Designing a minibinder against YbeD

A lone tryptophan sits on one strand of the target, the proposed lipoate regulatory protein YbeD from a Candidatus Manganitrophaceae bacterium. All structures here are modeled, so every effect on binding is a prediction rather than a measurement.

Target: MNLDDTDQRVLFTYPCEWTYKVIGYQESAIRQAISELVTEKSFEVSFSNKSSTKKYVSLSLDLVLENEEEREAIYMALKQHPAIKMVL

Starting binder, 79 residues: QETLKKIIEEIFKSSIGEDDYKILKKLAKQFRKLSPSDAIEVALRNVNFDGVKKWSEEDRKDIMQLILFEFKEYIEEEE

The two are predicted to dock like this:
Amino acid sequence: MNLDDTDQRVLFTYPCEWTYKVIGYQESAIRQAISELVTEKSFEVSFSNKSSTKKYVSLSLDLVLENEEEREAIYMALKQHPAIKMVL
Amino acid sequence: QETLKKIIEEIFKSSIGEDDYKILKKLAKQFRKLSPSDAIEVALRNVNFDGVKKWSEEDRKDIMQLILFEFKEYIEEEE
Repeated sequence: MNLDDTDQRVLFTYPCEWTYKVIGYQESAIRQAISELVTEKSFEVSFSNKSSTKKYVSLSLDLVLENEEEREAIYMALKQHPAIKMVL
Repeated sequence: QETLKKIIEEIFKSSIGEDDYKILKKLAKQFRKLSPSDAIEVALRNVNFDGVKKWSEEDRKDIMQLILFEFKEYIEEEE
């Protein structure tokens, strides 16, 4: 399996546009969580999809990331928030 | 590193099934210009090890179907 993932193109050129898909139970709670966690830069949040049972929704969080450290920090903050079930 | 990555992959495959995993890997590779390894890493980072164990099978399938929809949304053609 690690031969399939020969790790050639891991790095991105920053700053770069990035989209997180943020999955949770309630759209409003997810939007509030994002506003609490992403405080020092512009972002856009839009509805993306609803799960087959309609129990879960995904939102797109679009923003410009300045570096890899910022990407990881935002990812971890989103992932840990109670309103957020999964981050892509 | 390699051992931990392989363990995470096995947990993810057991949660959603190998066929769906292959589709997710393919779509993530196409969408984000990521290597197969990074695409799997991105997908697996979203698995809360303790949380995934607590999810019902229905919830796991429901969430994975949503993930697959998100990746297919960026690809017009079937795969």

Each round substitutes binder residues in the baseline, the best design so far. The starting binder has no reliable placement on the target.

1. Q: Does Trp55 to Leu improve predicted recognition of the target? A: No, recognition is essentially unaffected. This loop position trades an aromatic ring for a smaller hydrophobic group, and the binder still lacks a dependable docking position.

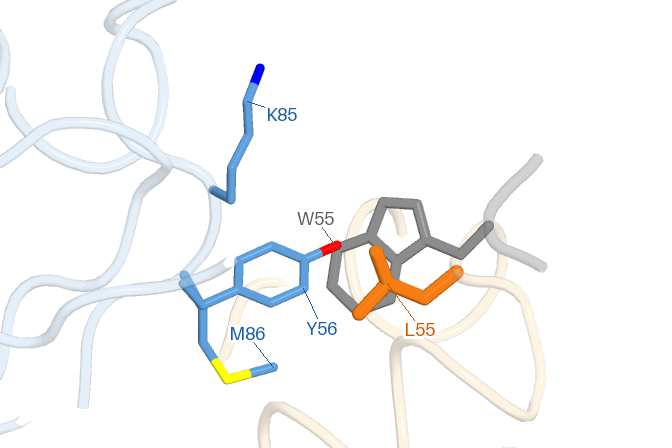
Trp55 to Leu near target Tyr56, Lys85 and Met86, with the old side chain gray, the new one orange and target residues blue. These views use one predicted model apiece and draw its polar contacts as dashes; a bond that most other predictions lack is treated as absent in the text.

2. Q: Does Asp38 to Gln weaken the binder's predicted hold? A: No, the hold is about the same. Removing a negative charge from the third helix leaves the placement uncertain.

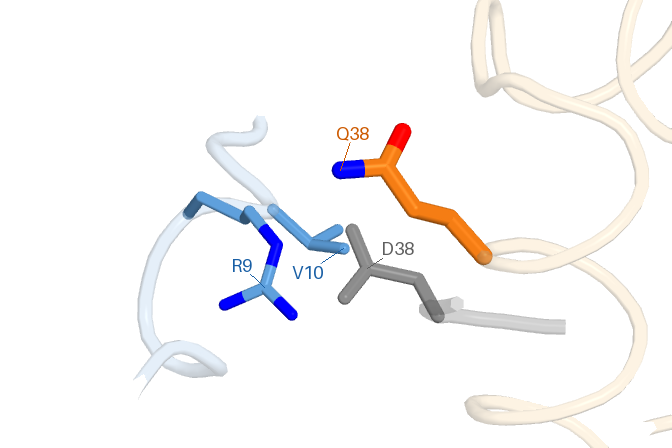
Asp38 to Gln near target Arg9 and Val10.

3. Q: Is Trp55 to Gln bad news for predicted binding? A: It is neither good nor bad. A polar amide in this loop does no more to settle the binder than leucine does.

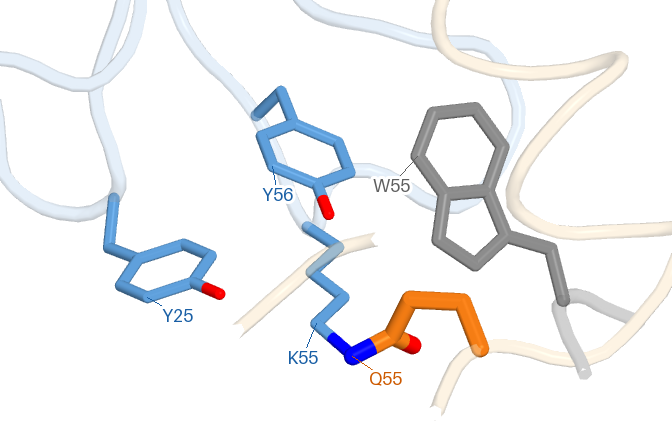
Trp55 to Gln with target Tyr25, Lys55 and Tyr56.

4. Q: True or false: the Glu2 to Asp variant and the baseline are predicted to bind about equally? A: True. The acid near the binder's N-terminus shortens but keeps its charge, and no clear interface emerges.

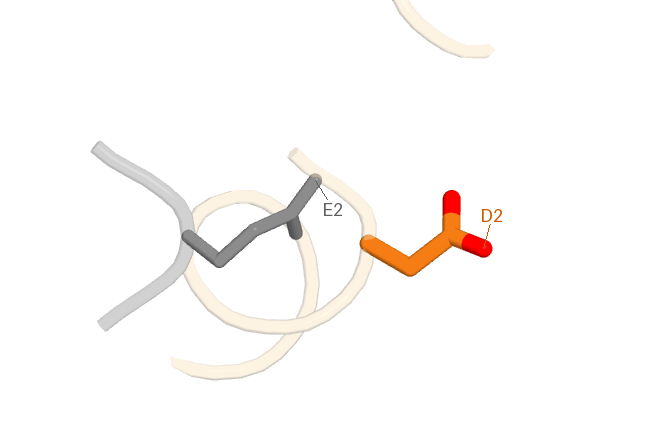
Glu2 to Asp, with no target residue close enough to draw.

5. Q: Does Ser37 to Arg raise, lower or preserve predicted binding? A: It roughly preserves it. A long, positive side chain in the loop before the third helix leaves the docking unresolved.

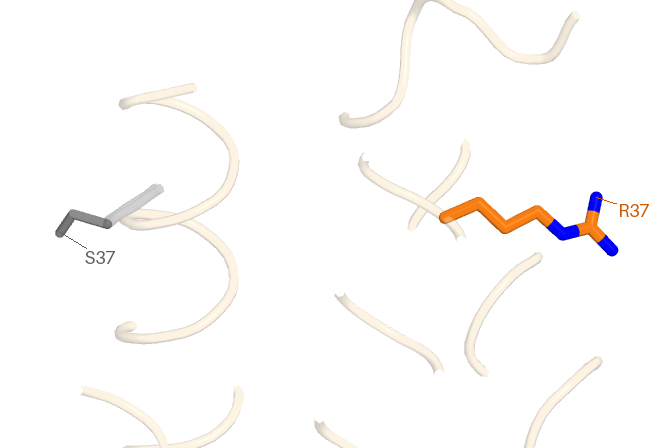
Ser37 to Arg, with no target residue in range.

6. Q: Would Leu34 to Gln together with Ile67 to Pro impair predicted recognition? A: Yes, recognition is impaired. Neither design docks reliably, so contacts offer no explanation. The second and fifth helices each lose a hydrophobic residue, and proline tends to break helices, but the two effects cannot be separated.

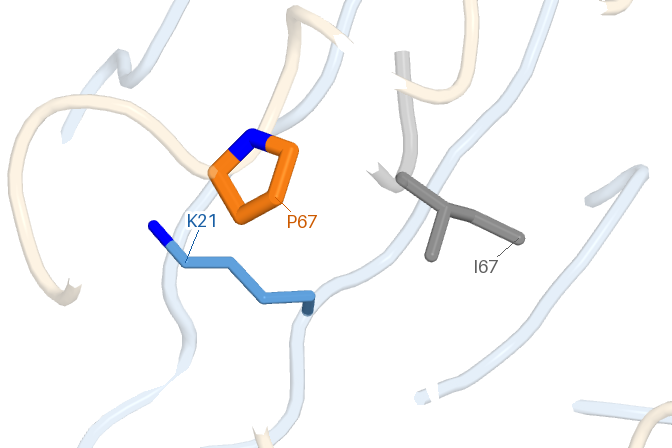
Ile67 to Pro near target Lys21.

7. Q: Does Arg32 to Met improve predicted recognition? A: No, it barely changes. The second helix loses a positive charge, the placement remains uncertain, and the starting design stays the baseline.

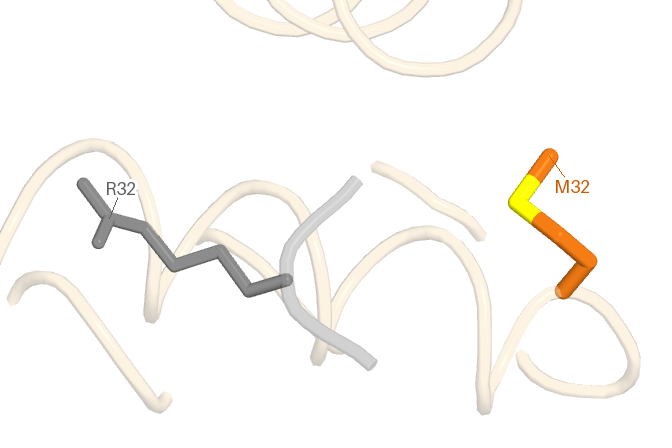
Arg32 to Met, with no target residue nearby.

8. Q: Does Ala39 to Lys loosen the predicted hold? A: No, the hold becomes firmer. The binder now docks convincingly, with Lys39 on its third helix lying against target Trp18. Lysine's long hydrocarbon stem can cover an aromatic ring that alanine may be too short to reach. Lys39 joins the baseline.

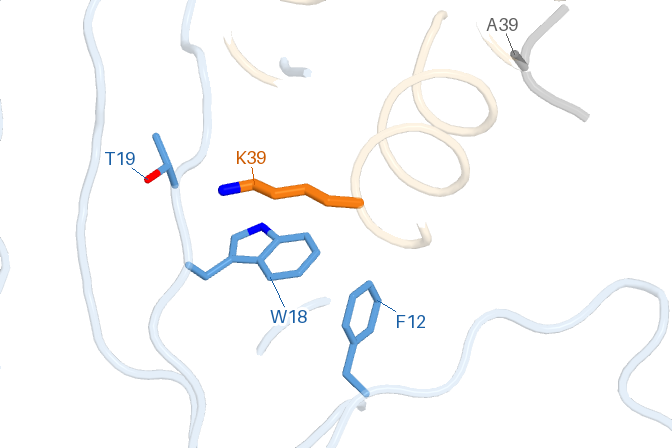
Ala39 to Lys beside target Phe12, Trp18 and Thr19.

9. Q: Is Glu70 to Gly bad news for predicted binding? A: No, it is good news. Glu70, on the fifth helix, forms a salt bridge with target Lys21 and hydrogen bonds to Ser48, Asn49 and Ser58, whereas glycine only grazes target Lys21 and Leu88. Elsewhere, binder Lys39 gains a hydrogen bond to the target's Thr19 backbone, and binder Glu73 meets target Lys21. Binder Asp62 gives up a bond to the target's Ser52 backbone and rests against Tyr56. Removing the side chain may let the helix sit better on the strands, outweighing the lost bonds. Gly70 is kept.

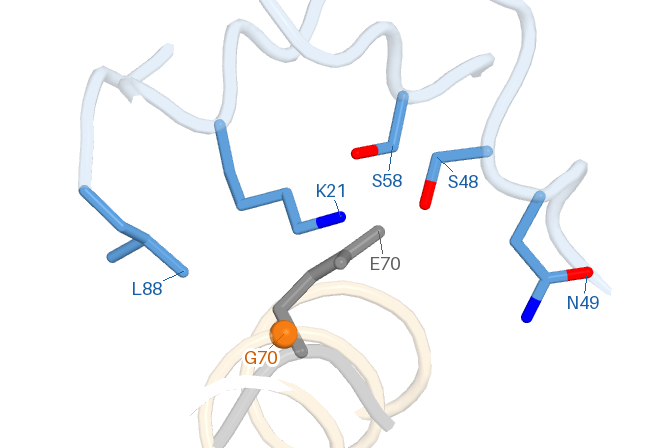
Glu70 to Gly among target Lys21, Ser48, Asn49, Ser58 and Leu88.

10. Q: True or false: the Gly51 to Lys variant is predicted to bind about as well as the baseline? A: True. Glycine in the fourth helix has no lasting target contact, and lysine merely brushes the like-charged target Lys85, which probably offers little. Gly51 stays.

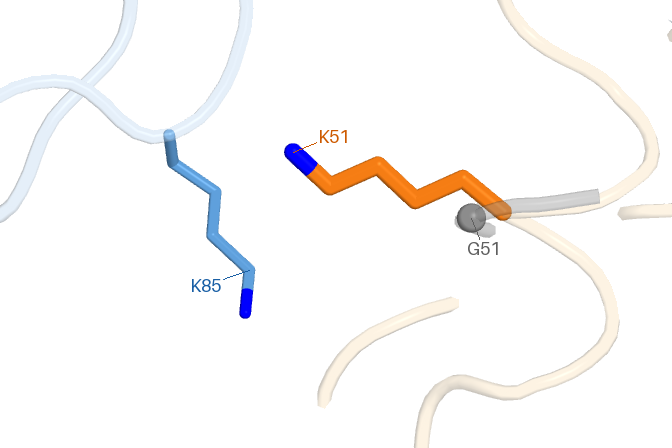
Gly51 to Lys near target Lys85.

11. Q: Do Asn48 to Asp and Trp55 to Tyr together raise, lower or preserve predicted binding? A: They raise it. Both sit in loops, and neither residue at 48 touches the target consistently. Trp55 lies against target Lys85 and Met86, while the smaller tyrosine only skims Lys85. These contacts do not explain the gain, and neither substitution can be credited alone. Both carry forward.

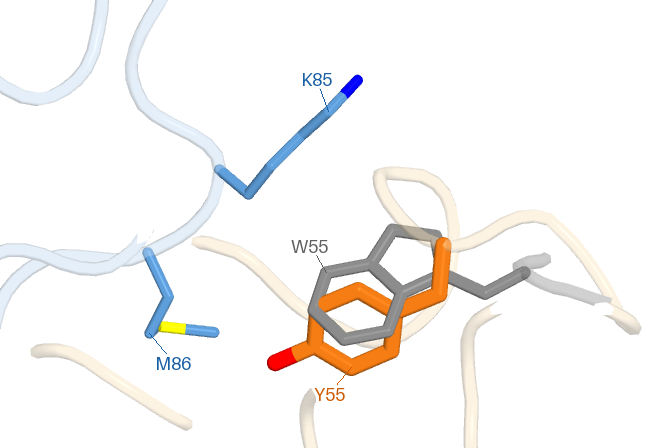
Trp55 to Tyr beside target Lys85 and Met86.

12. Q: Would Lys39 to Leu impair predicted recognition? A: Yes, severely. Lysine covers target Trp18 and hydrogen bonds to the Thr19 backbone; with leucine, the whole binder loses its reliable placement. Alanine and leucine both lack lysine's reach and amino group, suggesting that this spot needs length and a hydrogen bond donor. Lys39 stays.

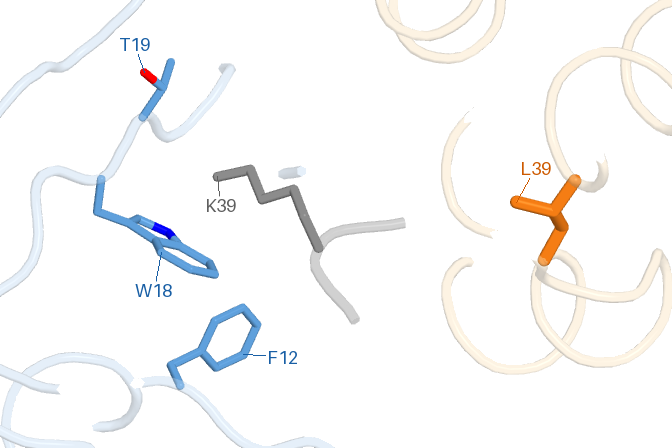
Lys39 to Leu, overlaid on the earlier complex, with target Phe12, Trp18 and Thr19.

13. Q: Do Asp38 to Ser and Ile67 to Phe together improve predicted recognition? A: No, recognition worsens. Asp38 contacts target Val10 and Phe12 and hydrogen bonds to the Leu11 backbone, but serine keeps only a faint touch on Phe12. Phe67 retains isoleucine's contact with target Met86 and adds Leu88, while binder Glu73 loses its contacts with target Lys21 and Ser48. A weaker grip on the target's loop or crowding by the ring could be responsible. Neither substitution is kept.

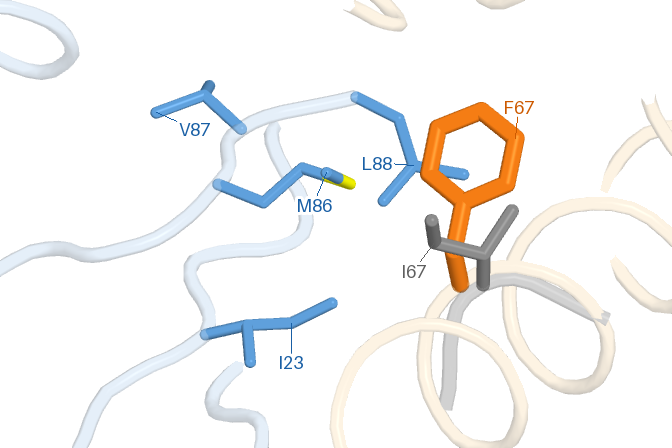
Ile67 to Phe with target Ile23, Met86, Val87 and Leu88.

14. Q: Does Val52 to Phe reduce the predicted hold? A: No, the hold strengthens. Valine on the fourth helix makes no lasting target contact, but phenylalanine reaches target Met86, whose flexible, sulfur-containing side chain suits an aromatic partner. Binder Val42, Asn46 and Asp48 also gain contacts with target Arg71, Leu88 and Lys79, respectively, although binder Glu73 loses its bond to target Ser48. The ring plausibly fills a gap and helps seat this side of the binder. Phe52 enters the baseline.

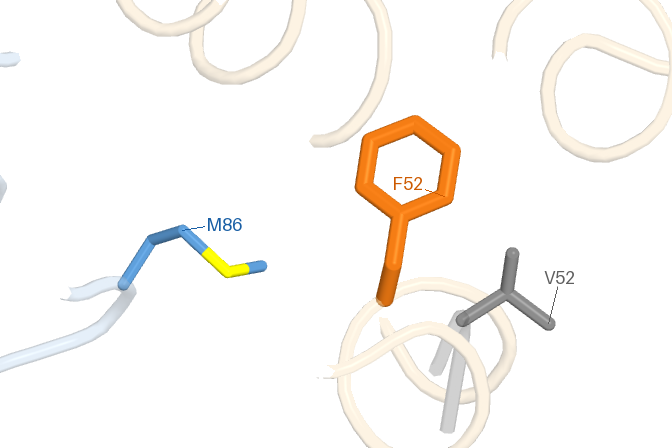
Val52 to Phe beside target Met86.

15. Q: Is Phe69 to Leu bad news for predicted binding? A: It makes little difference either way. Both side chains rest against target Asn49 from the fifth helix, so an aromatic ring seems unnecessary here. Phe69 remains.

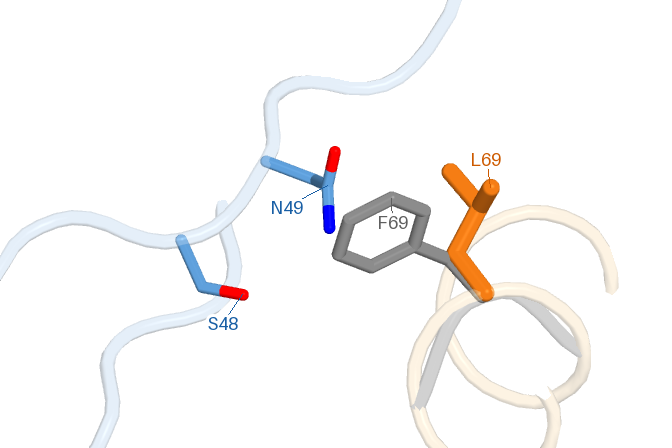
Phe69 to Leu near target Ser48 and Asn49.

16. Q: True or false: the Leu66 to Phe variant and the baseline are predicted to bind about equally? A: False; the variant binds far worse. Leu66, on the fifth helix, nestles among target Ile23, Asn49, Lys50, Ser51, Tyr56, Val57 and Ser58. With phenylalanine, the binder no longer docks dependably, probably because the larger, rigid ring overfills this pocket. Leu66 stays.

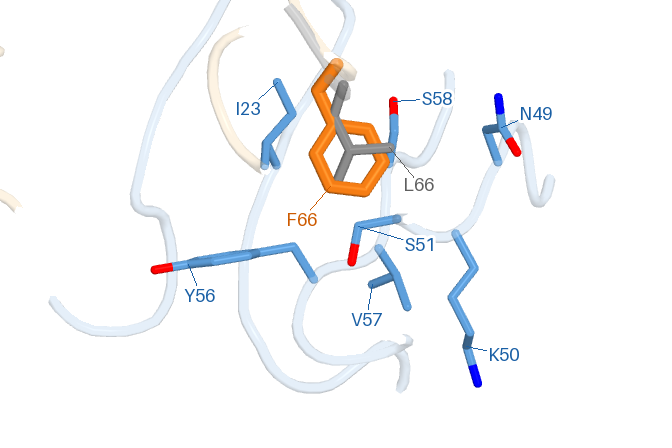
Leu66 to Phe among target Ile23, Asn49, Lys50, Ser51, Tyr56, Val57 and Ser58.

17. Q: Does Arg45 to Phe raise, lower or preserve predicted binding? A: It lowers it. Arginine on the third helix hydrogen bonds to the target's Gln8 backbone, while phenylalanine finds no lasting partner. Binder Asp38 and Glu41 also lose contact with target Val10, and Asp38 trades its bond to the Leu11 backbone for simple contact with that residue. Arginine may therefore help pin the target's N-terminal loop, and it is retained.

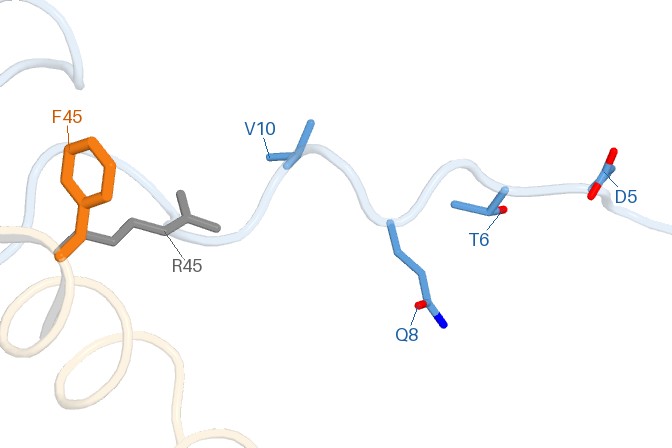
Arg45 to Phe near target Asp5, Thr6, Gln8 and Val10.

18. Q: Would Asp20 to Leu impair predicted recognition? A: Yes, recognition suffers. Neither side chain engages the target consistently from the second helix, so the effect is probably indirect. Binder Tyr21 picks up target Met1 and Leu3, and binder Leu24 also meets Leu3. Meanwhile, binder Asp38 loses its bond to the target's Leu11 backbone and binder Phe71 leaves target Leu88, apparently a poor exchange. Asp20 stays.

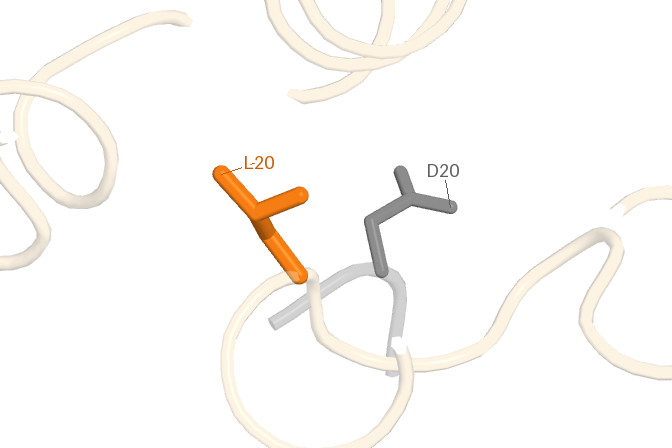
Asp20 to Leu, with no target residue close enough to show.

The best design comes from round 14 and carries Lys39, Asp48, Phe52, Tyr55 and Gly70. It is predicted to bind far better than the start, with a confidently modeled interface.

Final binder: QETLKKIIEEIFKSSIGEDDYKILKKLAKQFRKLSPSDKIEVALRNVDFDGFKKYSEEDRKDIMQLILFGFKEYIEEEE

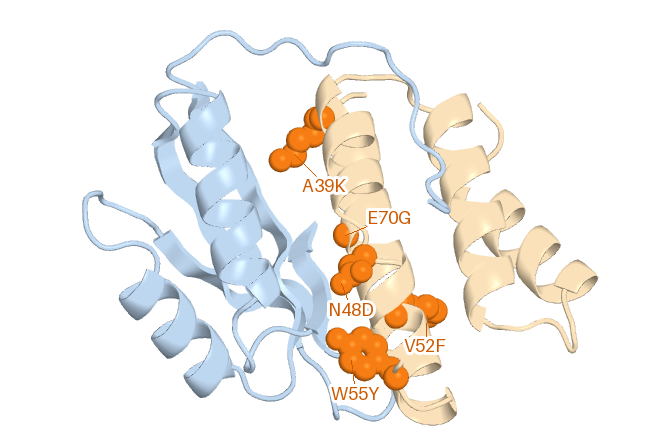
The final complex, with the target pale blue, the binder pale orange and the substituted side chains as orange spheres.

For this target, the predictions favor a binder that grips with its third and fifth helices. On the third, they favor a long hydrogen bond donor at 39, spanning target Trp18 to reach the Thr19 backbone, with Arg45 and probably Asp38 bonding to the backbone of the N-terminal loop. On the fifth, they favor a snug leucine at 66 and glycine over glutamate at 70, while 69 accepts leucine or phenylalanine. Binder Glu73 and Tyr74 also engage target Lys21 in the final model, though neither is tested by substitution. Between these helices, an aromatic ring at 52 suits target Met86.

The predictions argue against enlarging Leu66 to a ring and against hydrophobic replacements for Lys39, Arg45 or Asp20. They also disfavor Pro67 paired with Gln34, and Phe67 paired with Ser38.